The target is the LPS-assembly lipoprotein from Hyphomicrobiales.

Target sequence: MMLTACGFEPMYAERTGTPPAGTPGQGGGVQSDMSGTRVATIQDRVGQMLRNQLIDRLNPQGEPATPLYYLTVRLNEQKDEVLTRSDQFSTATNLRLNADYDIRDPQGNVLTTGYSRAITRYNTLQSQYGTIAAEDNARERASREVADDIRAKLAVFYAHRRGL

Starting binder: SERAVKARVIALVLELEGRPGVEAIAIRLTVFNDGRIIYTVIVEITDPNGRKSRRRWVVAYDEATDELTVTDIKDLN

In silico complex, binder last:
Amino acid sequence: MMLTACGFEPMYAERTGTPPAGTPGQGGGVQSDMSGTRVATIQDRVGQMLRNQLIDRLNPQGEPATPLYYLTVRLNEQKDEVLTRSDQFSTATNLRLNADYDIRDPQGNVLTTGYSRAITRYNTLQSQYGTIAAEDNARERASREVADDIRAKLAVFYAHRRGL
Amino acid sequence: SERAVKARVIALVLELEGRPGVEAIAIRLTVFNDGRIIYTVIVEITDPNGRKSRRRWVVAYDEATDELTVTDIKDLN
């Protein structure tokens, strides 16, 4: 009697029907990929800021004990000022964060690479204290934008790997 | 301090240009998470006929030794 063999083909088992127990919505597998992504340490204060924001987006339930994927980010920060003789100081500064990243498997194979860039602007104030605060705010805004962009790019990558 | 190093970089670039009609018009500070610190300076050069051209200077700052090193110069026109 072949009724049991006919009732479940591998395609259904591998597709949407396989994880009937507590399967999240359409993005459940991608969410698992996110949760299984370990964010490597990023040097310096801005790197630590970006890492924390990446962890908040990828691992809201805690970092993976057994990572499925490893995210490495190489970061730099640029501050641009236009100079004039009347302005030995700039009235505004552009802060740019540039991030190159890769995703590796546990064996160290590079699965994908990408980059993200964010530009934020802040005013240079007469007060040194006010300028430091404005700069830190711009840095935080830029790092959030980079984190959001990297998360979005990873979501697309993980979806593609799953045939979605 | 960052402001003091920036001023030193500009002064170095203007000294090495060593000619009249040179003005620093922009500066970029790049800080890599591996600790490298790079300054990029754009100068504008006005010749005796009033024609303007631009050059880009790249200066590395070694925080441990407090030294500046010019690593690249490029005419931008």

Nothing here was measured: every structure and outcome is a computed prediction.

## Step 1: A11E, I25L, L29R, F32T

Predicted engagement of the target held about level with these swaps, so the starting design was kept. Binder positions 25 and 29, on the first strand, still made backbone hydrogen bonds to the target's L83 and K79, although R29 brought positive charge near the target's K79 and R139. T32 only grazed the target's N76, where F32 had rested, and position 11, in the first helix, stayed out of contact. Backbone pairing needs no particular side chain, which may explain the tolerance.

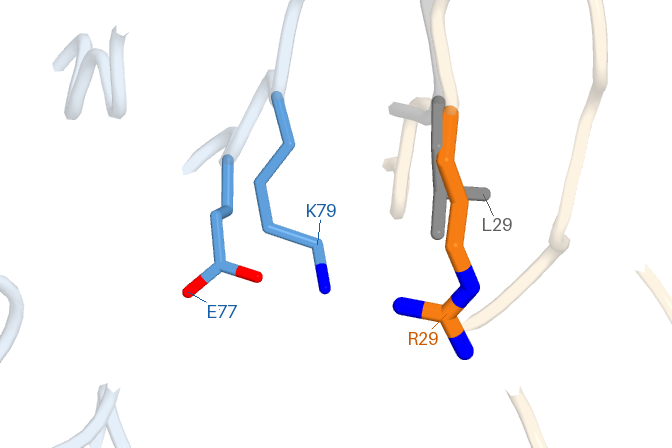
L29R beside the target's E77 and K79, with the old side chain gray, the new one orange and target residues blue. In every panel, a dashed line is a polar contact in that particular model; the text follows the consensus of the predictions, so the two can differ.

## Step 2: A24G, R28F, L29R, F32Y

Following these first-strand swaps, the target was predicted to be bound far worse, and the binder could not be placed reliably. Its R28 had lain against the target's Q78 and formed a salt bridge with D80, which phenylalanine cannot do. Glycine at 24 may also have loosened the strand, but the effects could not be separated.

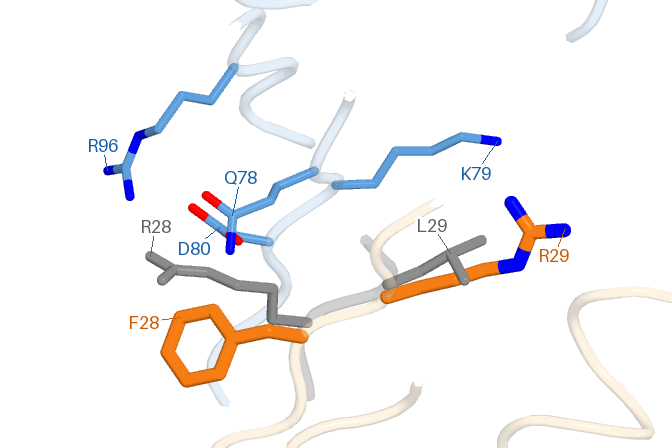
R28F and L29R with the target's Q78, K79, D80 and R96.

## Step 3: I10Q, E23L, A26P, R28K

Judged against the starting design, this set conferred greatly diminished predicted binding, with no trustworthy complex. The binder's I10 and A26 had brushed the target's L83, and E23 had leaned on its R85. Proline at 26 was a natural suspect, since it lacks an amide hydrogen and distorts strands, though lysine might also have served the target's D80 less well than arginine.

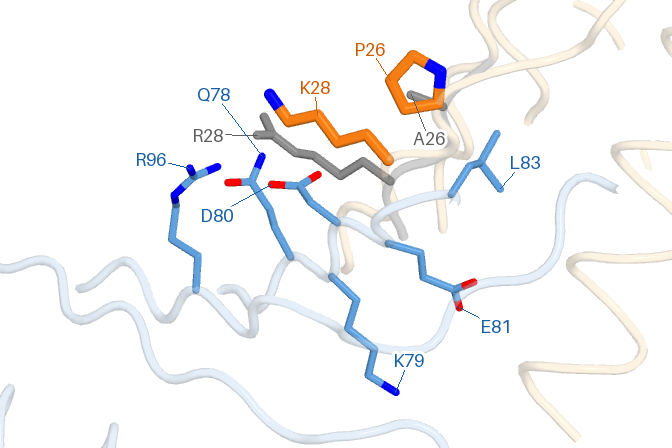
R28K and A26P with the target's Q78, K79, D80, E81, L83 and R96.

## Step 4: V31T

Modelled engagement intensified with V31T, making this the best design so far. Threonine kept the backbone hydrogen bond to the target's E77, and the binder's N33, in the following loop, gained a hydrogen bond to the backbone of the target's L75. Threonine retains valine's strand-favoring branch while adding a hydroxyl, which perhaps suited these polar surroundings.

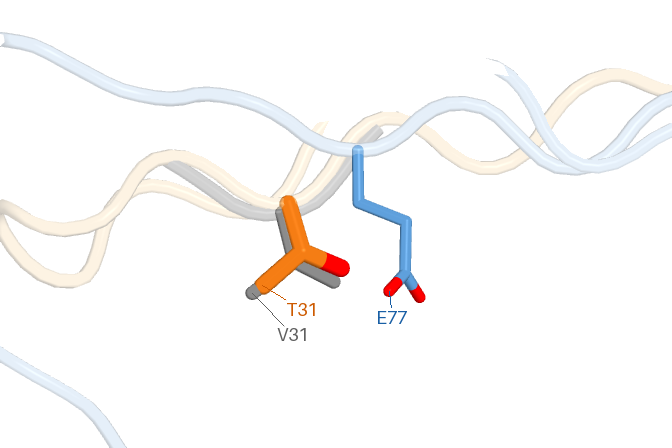
V31T beside the target's E77.

## Step 5: K6E, I25F, I27A

After these swaps, binding was expected to be far worse than for the best design so far, and no dependable arrangement emerged. K6, in the binder's first helix, had formed a salt bridge with the target's E81, so glutamate would replace attraction with repulsion. Alanine at 27 removed most of a side chain that had covered the target's L83, while phenylalanine added bulk at 25. Any of these could have contributed.

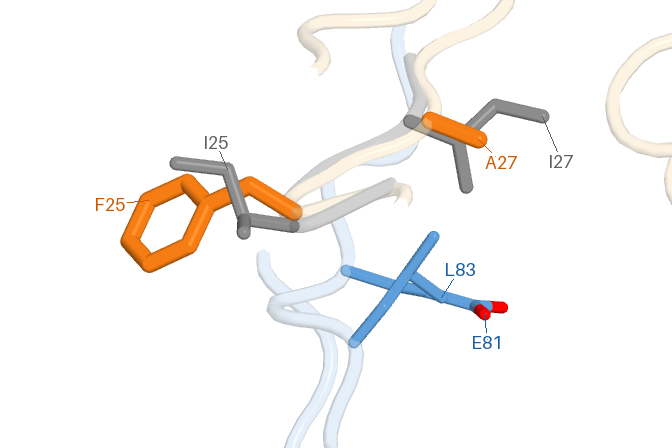
I25F and I27A laid onto the earlier design's pose, with the target's E81 and L83.

## Step 6: E2A, E23M, I27M, L29F

Against the best design so far, this combination sharply reduced predicted binding and left the binder's position uncertain. E2A removed the helix's salt bridge partner for the target's K79, whereas E23 had by now only skimmed the target's R85. Positions 27 and 29 had paired with the target's E81 and K79, and a flexible methionine and a bulky ring may have fitted poorly there.

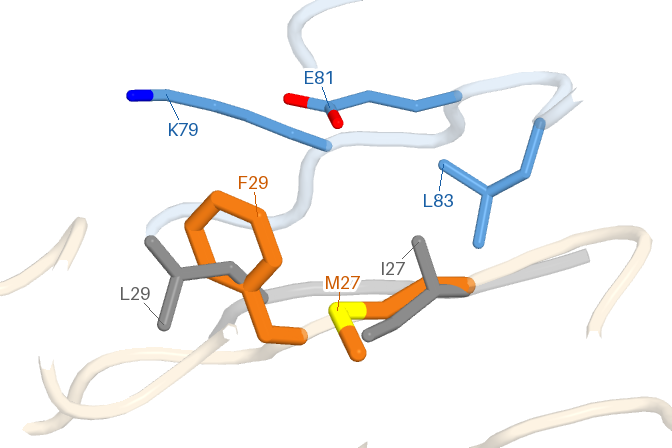
I27M and L29F with the target's K79, E81 and L83.

## Step 7: A24S, I27V, R28N

Predicted engagement waned steeply with these swaps, again without a reliable complex. The binder's A24 had made little contact, but valine shortened the side chain that met the target's L83, and asparagine could not reproduce R28's salt bridge to the target's D80. Those losses were plausible causes, though neither was isolated.

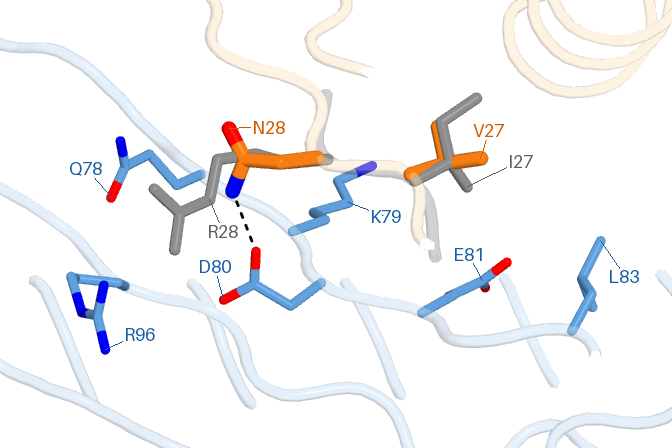
R28N and I27V with the target's Q78, K79, D80, E81, L83 and R96.

## Step 8: E23F

Following E23F, the target was predicted to be bound about as well as before, and the swap was not kept. The ring, on the binder's first strand, settled against the target's R85, which glutamate had scarcely reached. Aromatic rings often sit well on arginine, but this contact at the edge of the site apparently added little.

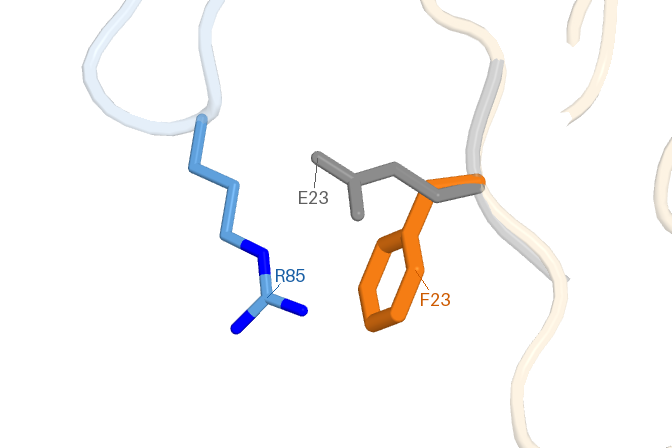
E23F beside the target's R85.

## Step 9: L29F

Judged against the best design so far, L29F conferred much weaker predicted binding. The backbone bond to the target's K79 survived, the ring pressed against the target's K79 and E81, and the binder's E23 even gained a salt bridge with R85. The contacts did not explain the loss. A rigid ring may have crowded the charged pair that the binder's helix also used.

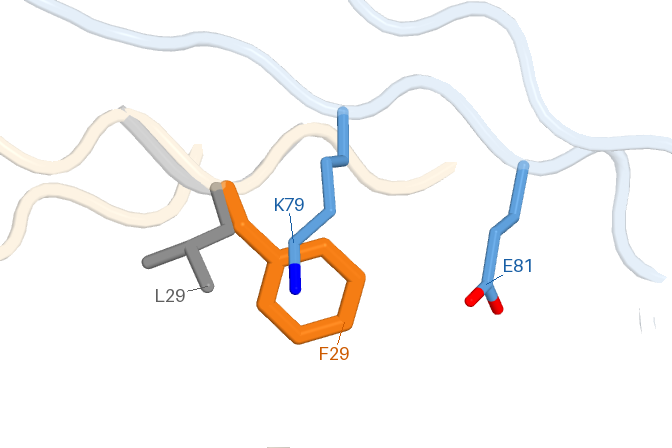
L29F with the target's K79 and E81.

## Step 10: K6R, I27L, L29R, F32W

Computed engagement strengthened with this set, and all four swaps joined T31 in the best design so far. R6 kept the salt bridge to the target's E81, L27 still met its L83, and W32 lay against its N76. R29 preserved the backbone pairing despite the like charge of the target's K79, while the binder's N33 lost the extra hydrogen bond from step 4. Subtler improvements in fit may have been responsible, but no single swap could be credited.

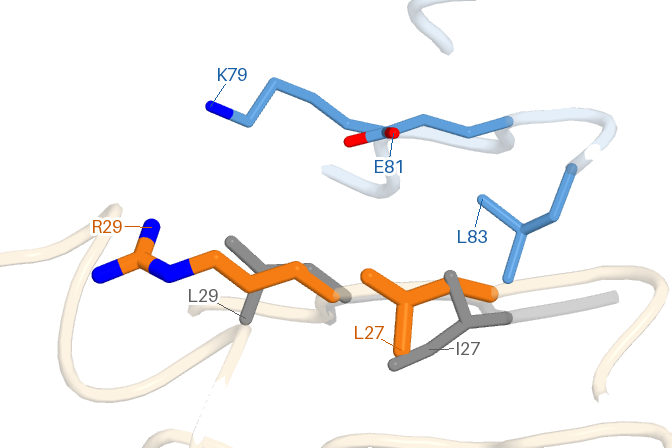
I27L and L29R with the target's K79, E81 and L83.

## Step 11: L27E

With L27E, the target was expected to be bound far worse. Glutamate kept both the backbone bond to the target's E81 and the contact with its L83, so the partners alone did not reveal why. Most likely, a carboxylate was costly beside a greasy leucine and close to an acidic stretch of the target.

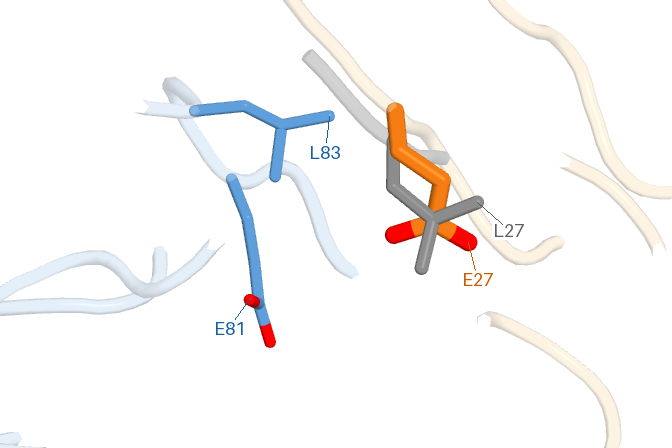
L27E with the target's E81 and L83.

## Step 12: A26G, R28Q, R29M, N33Y

Relative to the best design so far, these swaps diminished predicted binding. Q28 hydrogen-bonded to the target's D80 but gave up arginine's salt bridge and its contact with Q78. Y33 rested on the target's R74 instead of Q43 and L75. Both it and M29 kept their backbone bonds, and G26 stayed as marginal a contact as alanine. The lost charge pairing was a reasonable suspect, as was glycine's flexibility.

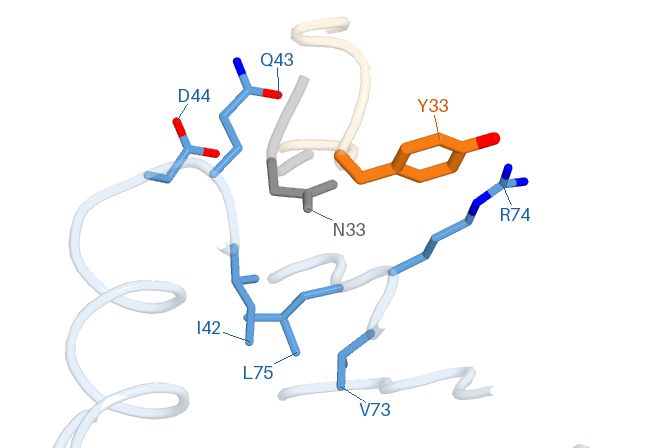
N33Y with the target's I42, Q43, D44, V73, R74 and L75.

## Step 13: R3K, R28K, R29K

Modelled engagement fell sharply with these lysines, and the binder sat differently. The backbone of K29 paired with the target's E81 instead of K79, suggesting that the strand had slipped in register. K28 lay against the target's D80 and V82 without a salt bridge, and helix position 3 lost its light touch on the target's Q128. Charge alone seemed insufficient; arginine's reach and broad hydrogen-bonding group may have mattered.

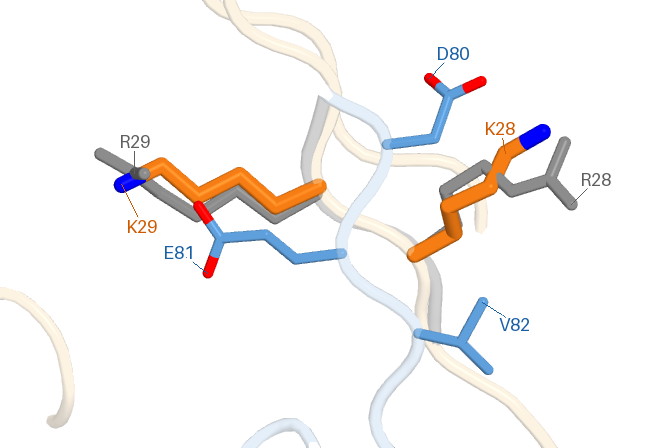
R28K and R29K, with the old binder laid onto the new pose, beside the target's D80, E81 and V82.

## Step 14: A11E, A26H, W57Y

Following these swaps, the target was predicted to be bound better, and all three were carried forward. Where the binder's A26 had only brushed the target's E81 and L83, histidine lay against D80 and hydrogen-bonded to it. Neither position 11 nor position 57, on the third strand, made steady contact before or after. H26 was thus the likeliest contributor, although it was not tried alone.

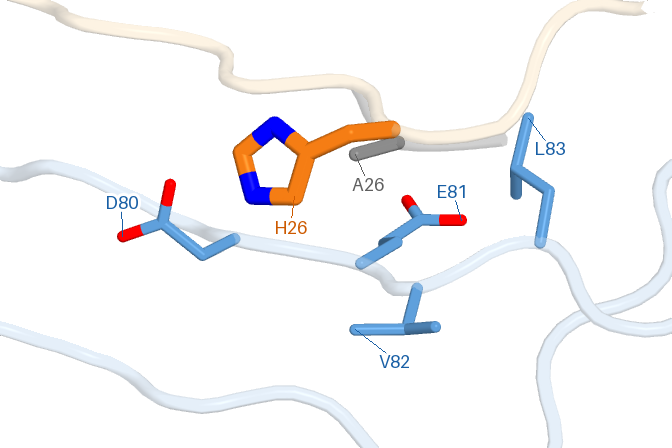
A26H with the target's D80, E81, V82 and L83.

## Step 15: R6E

Judged against the best design so far, R6E conferred greatly reduced predicted binding and was dropped. The salt bridge to the target's E81 gave way to neighboring negative charges, and the binder's R3 lost contact with the target's Q128. Repulsion probably unsettled the helix's hold, consistent with the K6E combination in step 5.

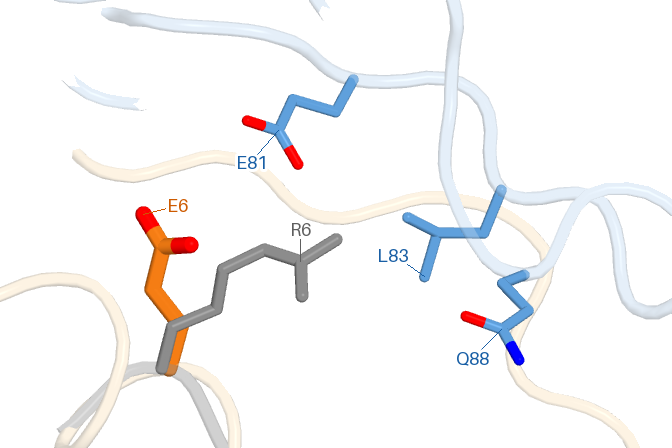
R6E with the target's E81, L83 and Q88.

## What the target wants

The best design overall came from step 14 and carried K6R, A11E, A26H, I27L, L29R, V31T, F32W and W57Y. It was predicted to bind far better than the start, through a confidently modelled interface.

Final binder: SERAVRARVIELVLELEGRPGVEAIHLRRTTWNDGRIIYTVIVEITDPNGRKSRRRYVVAYDEATDELTVTDIKDLN

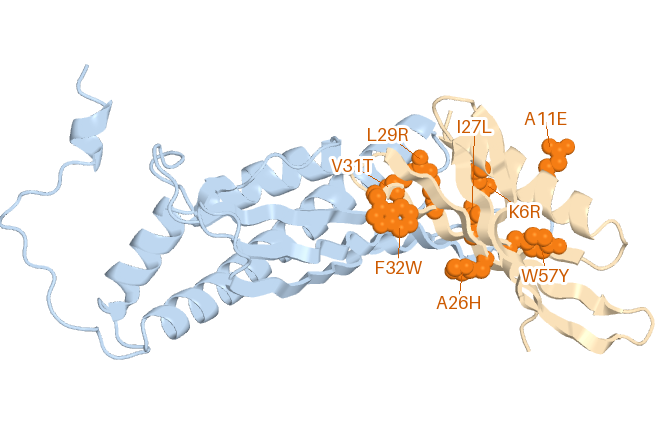
The whole final complex, with the target pale blue, the binder pale orange and side chains that differ from the start as orange spheres.

The predictions favor extending the target's sheet with an antiparallel strand, in which binder positions 25, 27, 29, 31 and 33 pair through their backbones with the target's L83, E81, K79, E77 and L75. Along that strand they favor leucine or isoleucine at 27, arginine or leucine at 29, and threonine at 31. On its other face, the preferred arrangement has R28 and H26 meeting the target's D80, T30 against its N76 and Q78, and an aromatic at 32 on N76. The binder's helix supplies complementary charges: arginine or lysine at 6 for the target's E81, and E2 for its K79.

The clearest things to avoid, by these predictions, are glutamate at 6 or 27 and phenylalanine at 29, each very costly alone. Replacing R28, or putting glycine or proline into the strand, also fared poorly, though only ever alongside other swaps.